The binder, a nanobody, covers one face of a helix and the neighbouring strands and loops of its target, a DUF6883 domain-containing protein from Leptonema. All structures and effects on binding here are computational predictions, not measurements.

Target: MNSPAKLPYGDRARIDDSKITDYLLSLSHPVGSGKARFFLALGYDTESLKASLLSLAIAGEVVHHEVSPYGEKYVVDGTIVSPRSKEAYIRTVWIIDRGEKWPRLVTAHPQEAK

Starting nanobody: QVQLQESGGGLVQAGGSLRLSCAASGNTSGIYNMGWYRQAPGKEREFVASILVIGYTDYADSVKGRFTISRDNAKNTVYLQMNSLKPEDTAVYYCAVVKLNRPRGREPYYYWGQGTQVTVSS

Structure prediction before any mutation:
């Protein structure tokens, strides 16, 4: 199945605040602390990281799409320009749950460019 | 592929105001942010303000509280309202757009306007 060019309903994408505060920017999170160090080094805080990820959901393109009984997973890779004007190539994973329309963020992390 | 047209520069006395505009045309799909940079003679170009496609704004410390960036999505136009202008704001102001690449090209595209002169006299 061909991937769509854009995240479906990317302009309506959602990010739970706890995904940012308790995971992606949490230095004490057992799995996410490396991601937190990465985003904090770029100068992100809660609001600016959420804004960059939501903007990537709109502006970026889908690189992988996976369908399951529980919903549809979309991977959106792209370069963001951080508050400190540093470029970073990141991978974001979004899901549209079965019966829902709006994508929600699953995770985000640095990705090496090929 | 994206063309930028700036306007609104000019000569103004210290304490005055100006509003800069930058209209983007051409292939505007994938715009991640729009913003303003400035360059004074003999100085390096410096960041002034930016606005993400979702509306989140960021400012250089030197202009916070005096400058306001905004955008009109229907017109693909970004604005910079500059109040309480100082002689040190004198520079050529450049509109900039960052557009994300297609999946195979991972580098963002940067597009720059031609610049508009702002001169603040004391």
């Amino acid at each position: 199945m061909n991937s769509p060019a854009k995240l479906p309903y990317g302009d309506r994408a959602r990010i739970d605040d706890s995904k940012i505060t308790d995971y992606l920017l949490s230095l004490s999170h057992p799995v996410g602390s490396g991601k937190a160090r990465f985003f904090l080094a770029l100068g992100y805080d809660t609001e600016s990281l959420k804004a960059s990820l939501l903007s990537l959901a709109i502006a970026g393109e889908v690189v992988h799409h996976e369908v399951s009984p529980y919903g549809e997973k979309y991977v959106v890779d792209g370069t963001i320009v951080s508050p400190r004007s540093k470029e970073a190539y990141i991978r974001t994973v979004w899901i549209i749950d079965r019966g829902e329309k709006w994508p929600r963020l699953v995770t985000a992390h640095p990705q090496e460019a090929k | 592929q994206v063309q930028l047209q700036e306007s609104g520069g000019g000569l103004v006395q210290a304490g005055g105001s100006l509003r800069l505009s930058c209209a983007a045309s051409g292939n505007t799909s994938g715009i991640y942010n729009m913003g303003w940079y400035r360059q004074a003679p003999g100085k390096e170009r410096e960041f002034v303000a930016s606005i993400l496609v979702i509306g989140y704004t960021d400012y250089a410390d030197s202009v916070k509280g005096r400058f306001t960036i905004s955008r009109d999505n229907a017109k693909n136009t970004v604005y910079l309202q500059m109040n309480s202008l100082k002689p040190e704001d004198t520079a050529v102001y450049y509109c900039a757009v960052v557009k994300l690449n297609r999946p195979r090209g991972r580098e963002p595209y940067y597009y720059w306007g031609q610049g508009t002169q702002v001169t603040v006299s004391s």

Numbering runs sequentially along each chain, not by an antibody scheme. Each step alters the current lead, initially this starting nanobody.

## Step 1: S29F

Q: The binder's Ser29, in CDR1, has no steady target contact. Would S29F mature affinity?

A: No, predicted affinity erodes sharply, and no reliable pose emerges. The contacts do not explain why.

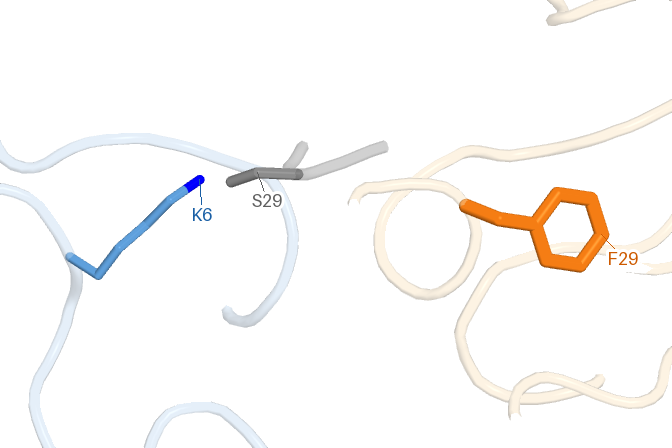
S29F overlaid on the earlier pose near target Lys6, with the old side chain gray, the new orange and target residues blue. Here and below, any dashes link polar atoms that lie close in one sampled model; a bond that most other predictions lack is treated as absent in the text.

## Step 2: Y32H

Q: The binder's Tyr32, in CDR1, hydrogen-bonds to target Ser52 and packs against Ser55, Ala59 and Ile80. What does Y32H do to binding?

A: Negative, strongly so in the prediction, with no dependable pose. Histidine is probably too short to reproduce both the bond and the packing.

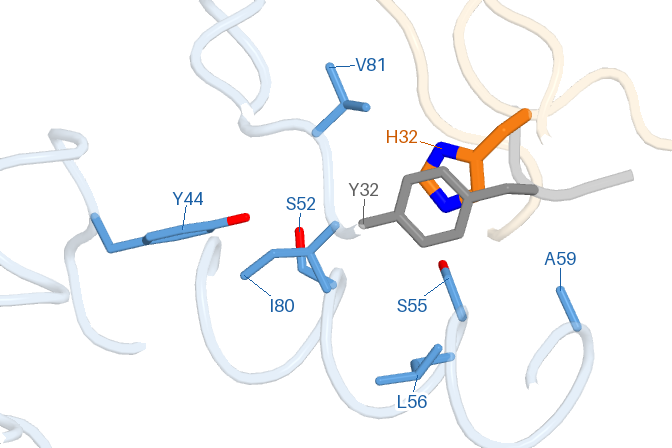
Y32H with target Ser52, Ser55, Ala59 and Ile80.

## Step 3: S29D and L100E

Q: The binder's Ser29 lacks steady contacts, while its CDR3 Leu100 rests on target Ala59 and Thr79. What is the net effect of S29D with L100E?

A: A large predicted loss, and the pose becomes uncertain. Burying a charge at 100 may be costly, but either change could be responsible.

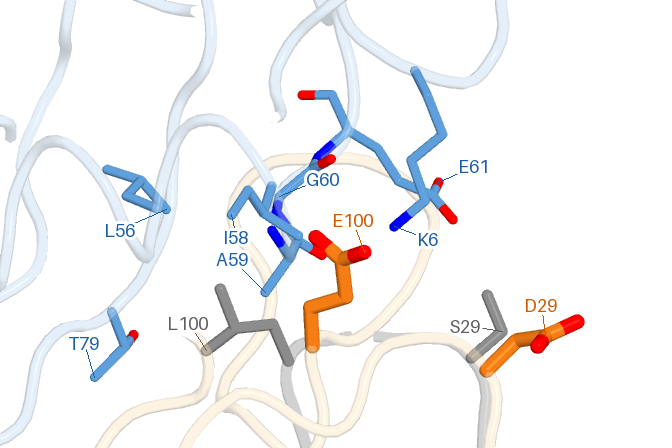
L100E and S29D overlaid on the earlier pose, with target Lys6, Ala59, Glu61 and Thr79.

## Step 4: L100Q

Q: Again the binder's Leu100 sits against target Ala59 and Thr79. Does L100Q reduce binding?

A: No, predicted binding rises greatly, and this becomes the current lead. Gln100 packs against target Leu56, Ala59, Gly78 and Thr79 and hydrogen-bonds to the Thr79 backbone. Its neutral amide likely satisfies a backbone group that leucine's side chain cannot.

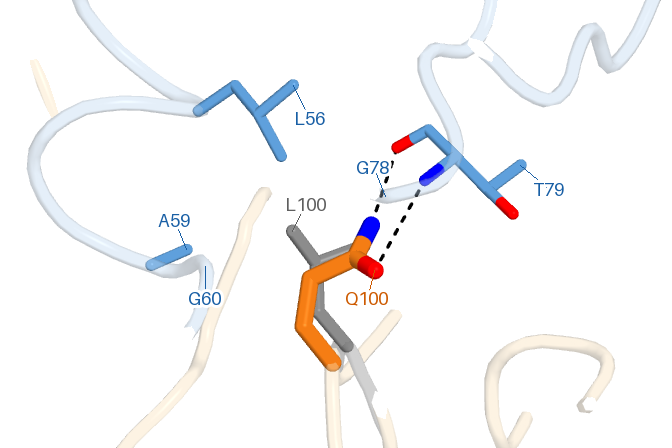
L100Q with target Leu56, Ala59, Gly78 and Thr79.

## Step 5: S29F

Q: The binder's Ser29 still makes no lasting contact. How does S29F alter the interaction in this lead?

A: The modelled interaction is greatly diminished, again without a trustworthy pose. A bulky ring might disturb CDR1's shape, though the contacts offer no explanation.

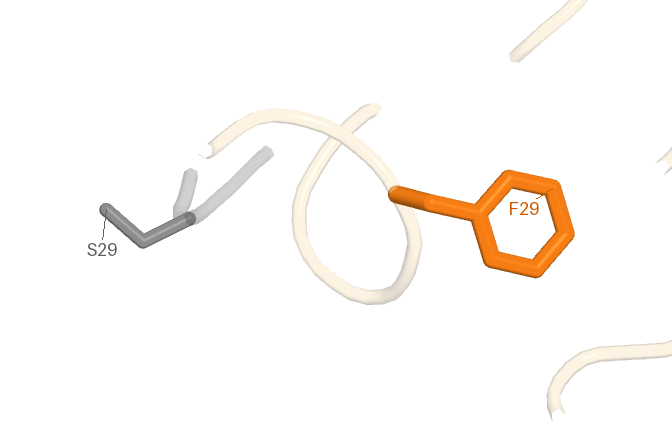
S29F overlaid on the earlier pose, with no target residue close enough to draw.

## Step 6: R104N

Q: The binder's Arg104, in CDR3, only grazes target Tyr89. Would R104N count as affinity-maturing?

A: No, predicted affinity stays about flat, and the lead stands. Asn104 hydrogen-bonds to Tyr89 through its own backbone, a peripheral contact that apparently adds little.

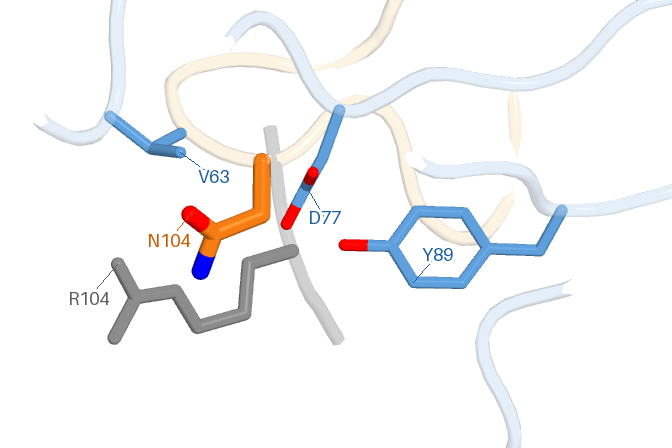
R104N with target Val63, Asp77 and Tyr89.

## Step 7: P103I

Q: The binder's Pro103, in CDR3, leans on target Glu61. How does P103I affect binding?

A: Neutral, by the prediction, so proline stays. Ile103 finds no steady contact, suggesting that this part of the loop contributes little.

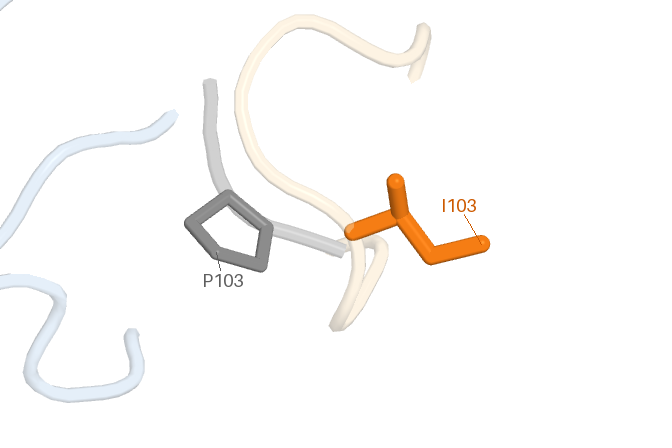
P103I with the old binder overlaid on the new pose and no target residue close enough to draw.

## Step 8: I54V

Q: The binder's Ile54, in CDR2, packs against target Ala51, Leu54 and Ser55. What is the net effect of I54V?

A: A predicted gain, and the change is kept. Val54 touches the same residues. Elsewhere, binder Val98 and Tyr109 gain contacts with target Val81 and Thr79 respectively, while binder Leu52 loses Ser55 and Pro108 loses Thr79. One carbon fewer may let the nanobody settle better against the helix.

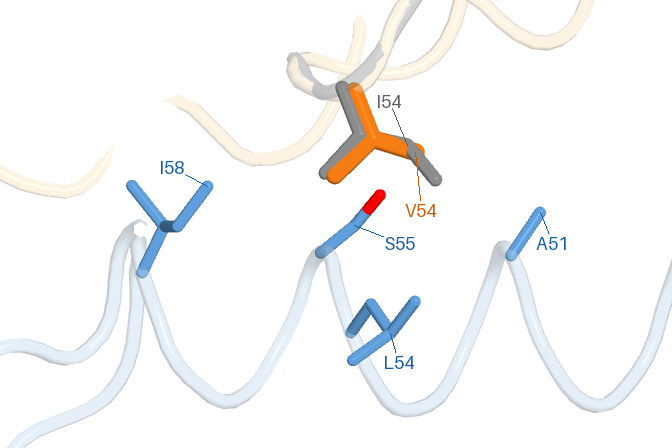
I54V with target Ala51, Leu54, Ser55 and Ile58.

## Step 9: Q100V

Q: The binder's Gln100 contacts target Leu56, Ala59, Gly60, Gly78 and Thr79, hydrogen-bonding to the Thr79 backbone. Does Q100V reduce binding?

A: Yes, it reduces predicted binding, so glutamine stays. Val100 packs only against Leu56 and Ala59 and bonds to Thr79 backbone to backbone, while binder Tyr32 loses target Leu56. Valine probably lacks the necessary reach and polar tip.

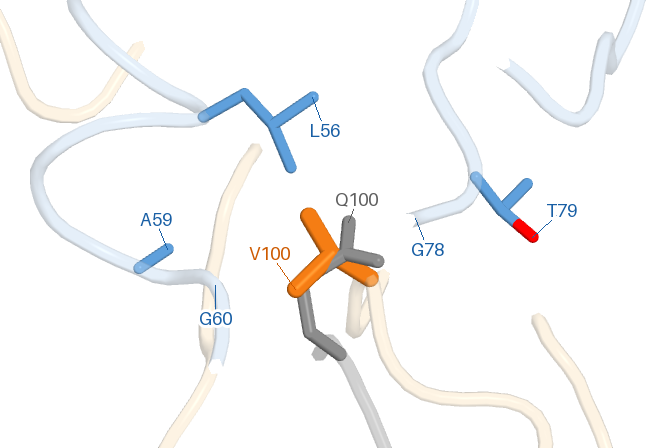
Q100V with target Leu56, Ala59, Gly60, Gly78 and Thr79.

## Step 10: V98A

Q: The binder's Val98, in CDR3, rests against target Val81. How does V98A alter the interaction?

A: The predicted interaction is much diminished, with no convincing pose. Alanine may be too small to fill this space or support the loop's base.

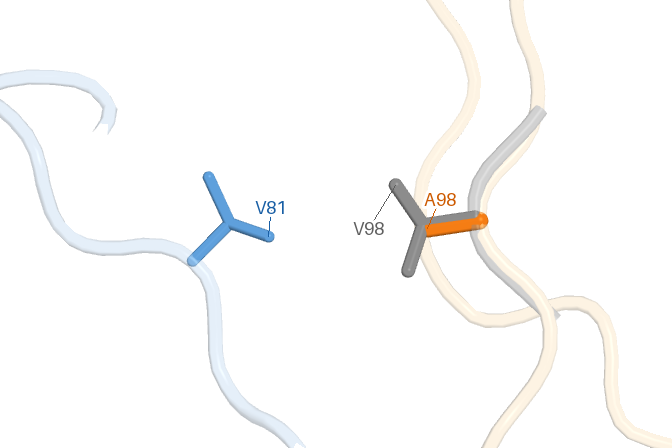
V98A overlaid on the earlier pose beside target Val81.

## Step 11: Y109N

Q: The binder's Tyr109, in CDR3, lies against target Thr79. Is Y109N an affinity-maturing change?

A: No, computed affinity is roughly flat, and tyrosine is retained. Asn109 makes no steady contact, but binder Pro108 returns to Thr79, perhaps compensating.

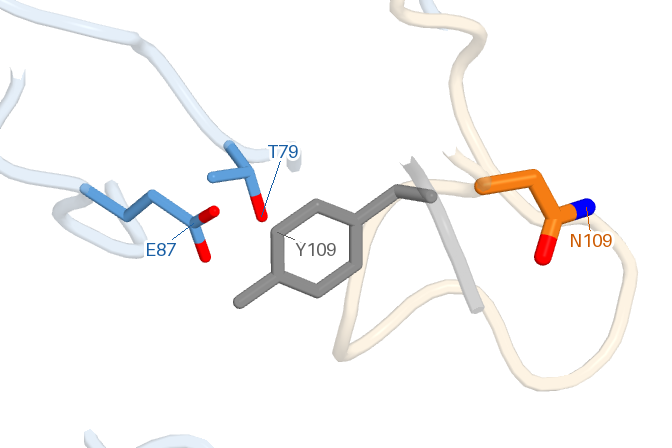
Y109N with target Thr79 and Glu87.

## Step 12: L52H

Q: The binder's Leu52, in CDR2, packs against target Ala51. What is the effect of L52H on binding?

A: Negative, by a wide predicted margin, and no reliable pose remains. A rigid, polar ring probably fits poorly against the helix's small side chains.

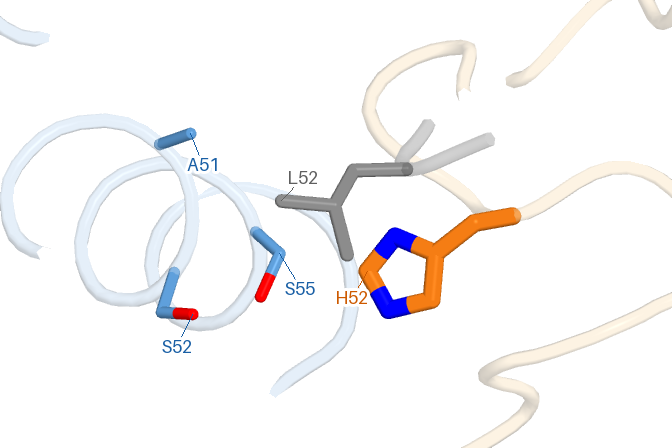
L52H with target Ala51, Ser52 and Ser55.

## Step 13: D58N and V98T

Q: The binder's Asp58, in CDR2, scarcely reaches target Pro83, and its Val98 packs against target Val81. What is the net effect of D58N with V98T?

A: A net gain in predicted binding, and both changes carry forward. Asn58 packs against Pro83 and hydrogen-bonds to its backbone, while Thr98 only brushes Val81. Binder Tyr32 trades packing on target Ser52 for a bond to its backbone and gains Ala59, and binder Leu52 regains Ser55. Asparagine can donate a hydrogen bond where aspartate cannot, and threonine preserves valine's branched shape, but neither change can be credited alone.

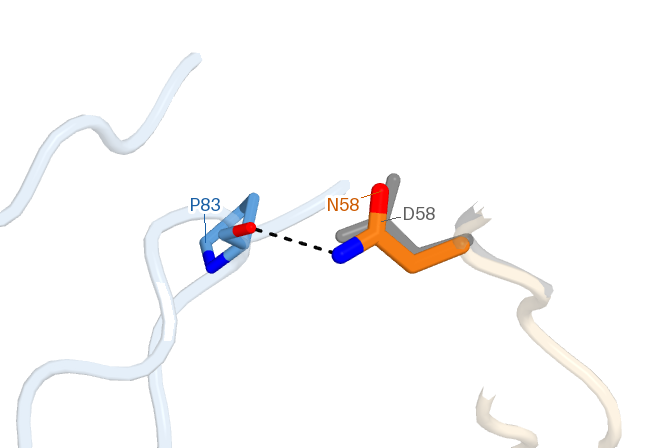
D58N with target Pro83.

## Step 14: L52I

Q: The binder's Leu52 now touches target Ala51, Ser52 and Ser55. Does L52I reduce binding?

A: Yes, severely in the prediction, leaving the pose unresolved. Isoleucine is just as hydrophobic but branches nearer the backbone, so this site seems to depend on leucine's shape.

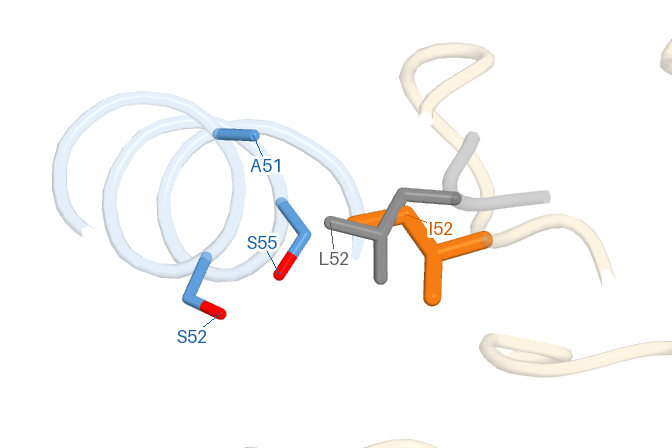
L52I with target Ala51, Ser52 and Ser55.

## Step 15: Q100L

Q: The binder's Gln100 still spans target Leu56, Ala59, Gly60, Gly78 and Thr79, bonding to the Thr79 backbone. How does Q100L alter the interaction?

A: The computed interaction is greatly diminished. Leu100 keeps most of the packing but holds Thr79 only backbone to backbone. Binder Tyr32 loses target Leu56 and its bond to the Ser52 backbone, and binder Asn58 no longer packs against Pro83. The amide appears to steady the wider interface.

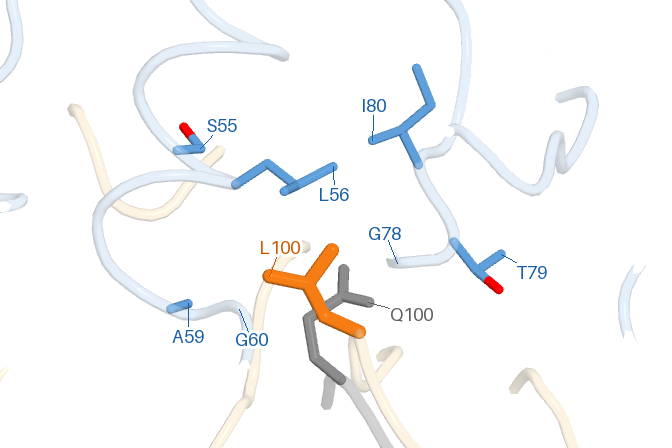
Q100L with target Leu56, Ala59, Gly60, Gly78 and Thr79.

## Step 16: V54I and Q100L

Q: The binder's Val54 contacts target Ala51, Leu54 and Ser55, bonding to Ser55 through its own backbone, and its Gln100 grips the Thr79 site. Would V54I with Q100L mature affinity?

A: No, predicted affinity erodes steeply, and the pose is in doubt. Q100L alone is already costly, so the share due to V54I is unclear.

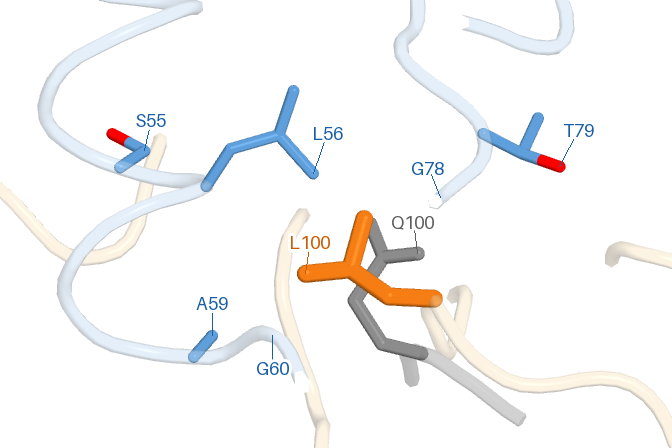
Q100L with target Leu56, Ala59, Gly78 and Thr79.

## Step 17: I31F and Y110F

Q: The binder's Ile31, in CDR1, skims target Ala59, while its CDR3 Tyr110 packs against and hydrogen-bonds to target Glu87. What do I31F and Y110F do to binding?

A: Negative, with a large predicted drop. Phe31 still skims Ala59, and Phe110 hardly meets Glu87. Binder Leu52 loses target Ser55, and binder Tyr109 loses its packing on Val81 and a bond to the Thr79 backbone. The missing hydroxyl at 110 is a plausible cause, but the changes are not tested separately.

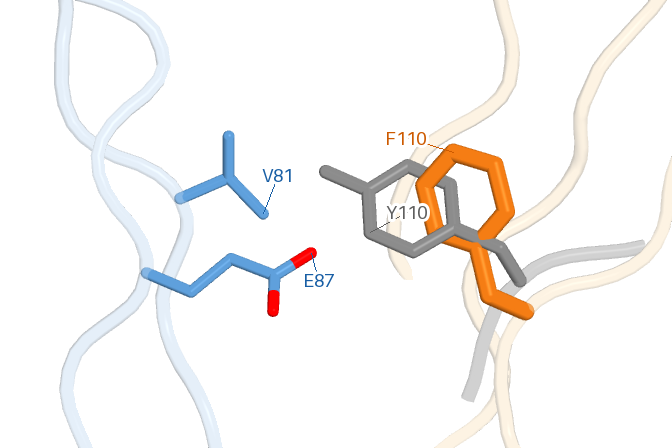
Y110F with target Val81 and Glu87.

## What this target wants

The best design comes from step 13 and carries I54V, D58N, V98T and L100Q. It has a confidently modelled interface and far better predicted binding than the start.

Final nanobody: QVQLQESGGGLVQAGGSLRLSCAASGNTSGIYNMGWYRQAPGKEREFVASILVVGYTNYADSVKGRFTISRDNAKNTVYLQMNSLKPEDTAVYYCAVTKQNRPRGREPYYYWGQGTQVTVSS

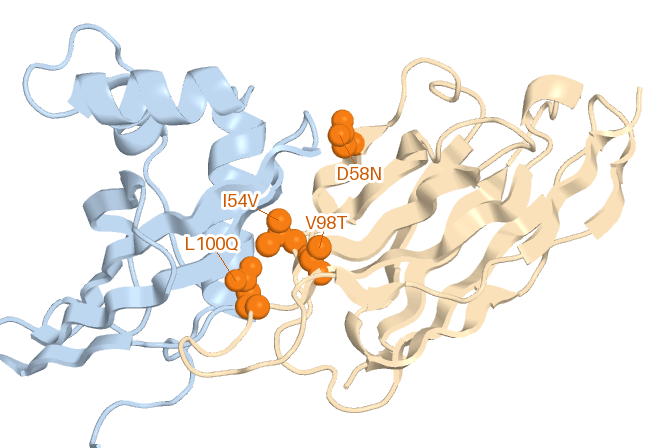
The final complex, with the target pale blue, the binder pale orange and side chains that differ from the start as orange spheres.

The predictions favor close packing on the target's helix, anchored by neutral hydrogen-bonding side chains. Glutamine at binder position 100, reaching the target's Thr79 backbone, has the clearest support. Along the helix, they favor the binder's Tyr32, Leu52 and compact Val54. Binder Asn58 at target Pro83 and Thr98 near Val81 are supported as a pair, and binder Tyr110 is worth keeping for its bond to target Glu87. Binder positions 103, 104 and 109 each tolerate the one substitution tried.

The predictions argue against leucine or valine at binder position 100, histidine at 32, histidine or isoleucine at 52, alanine at 98 and phenylalanine at 29. The pairs S29D with L100E and I31F with Y110F are also disfavored.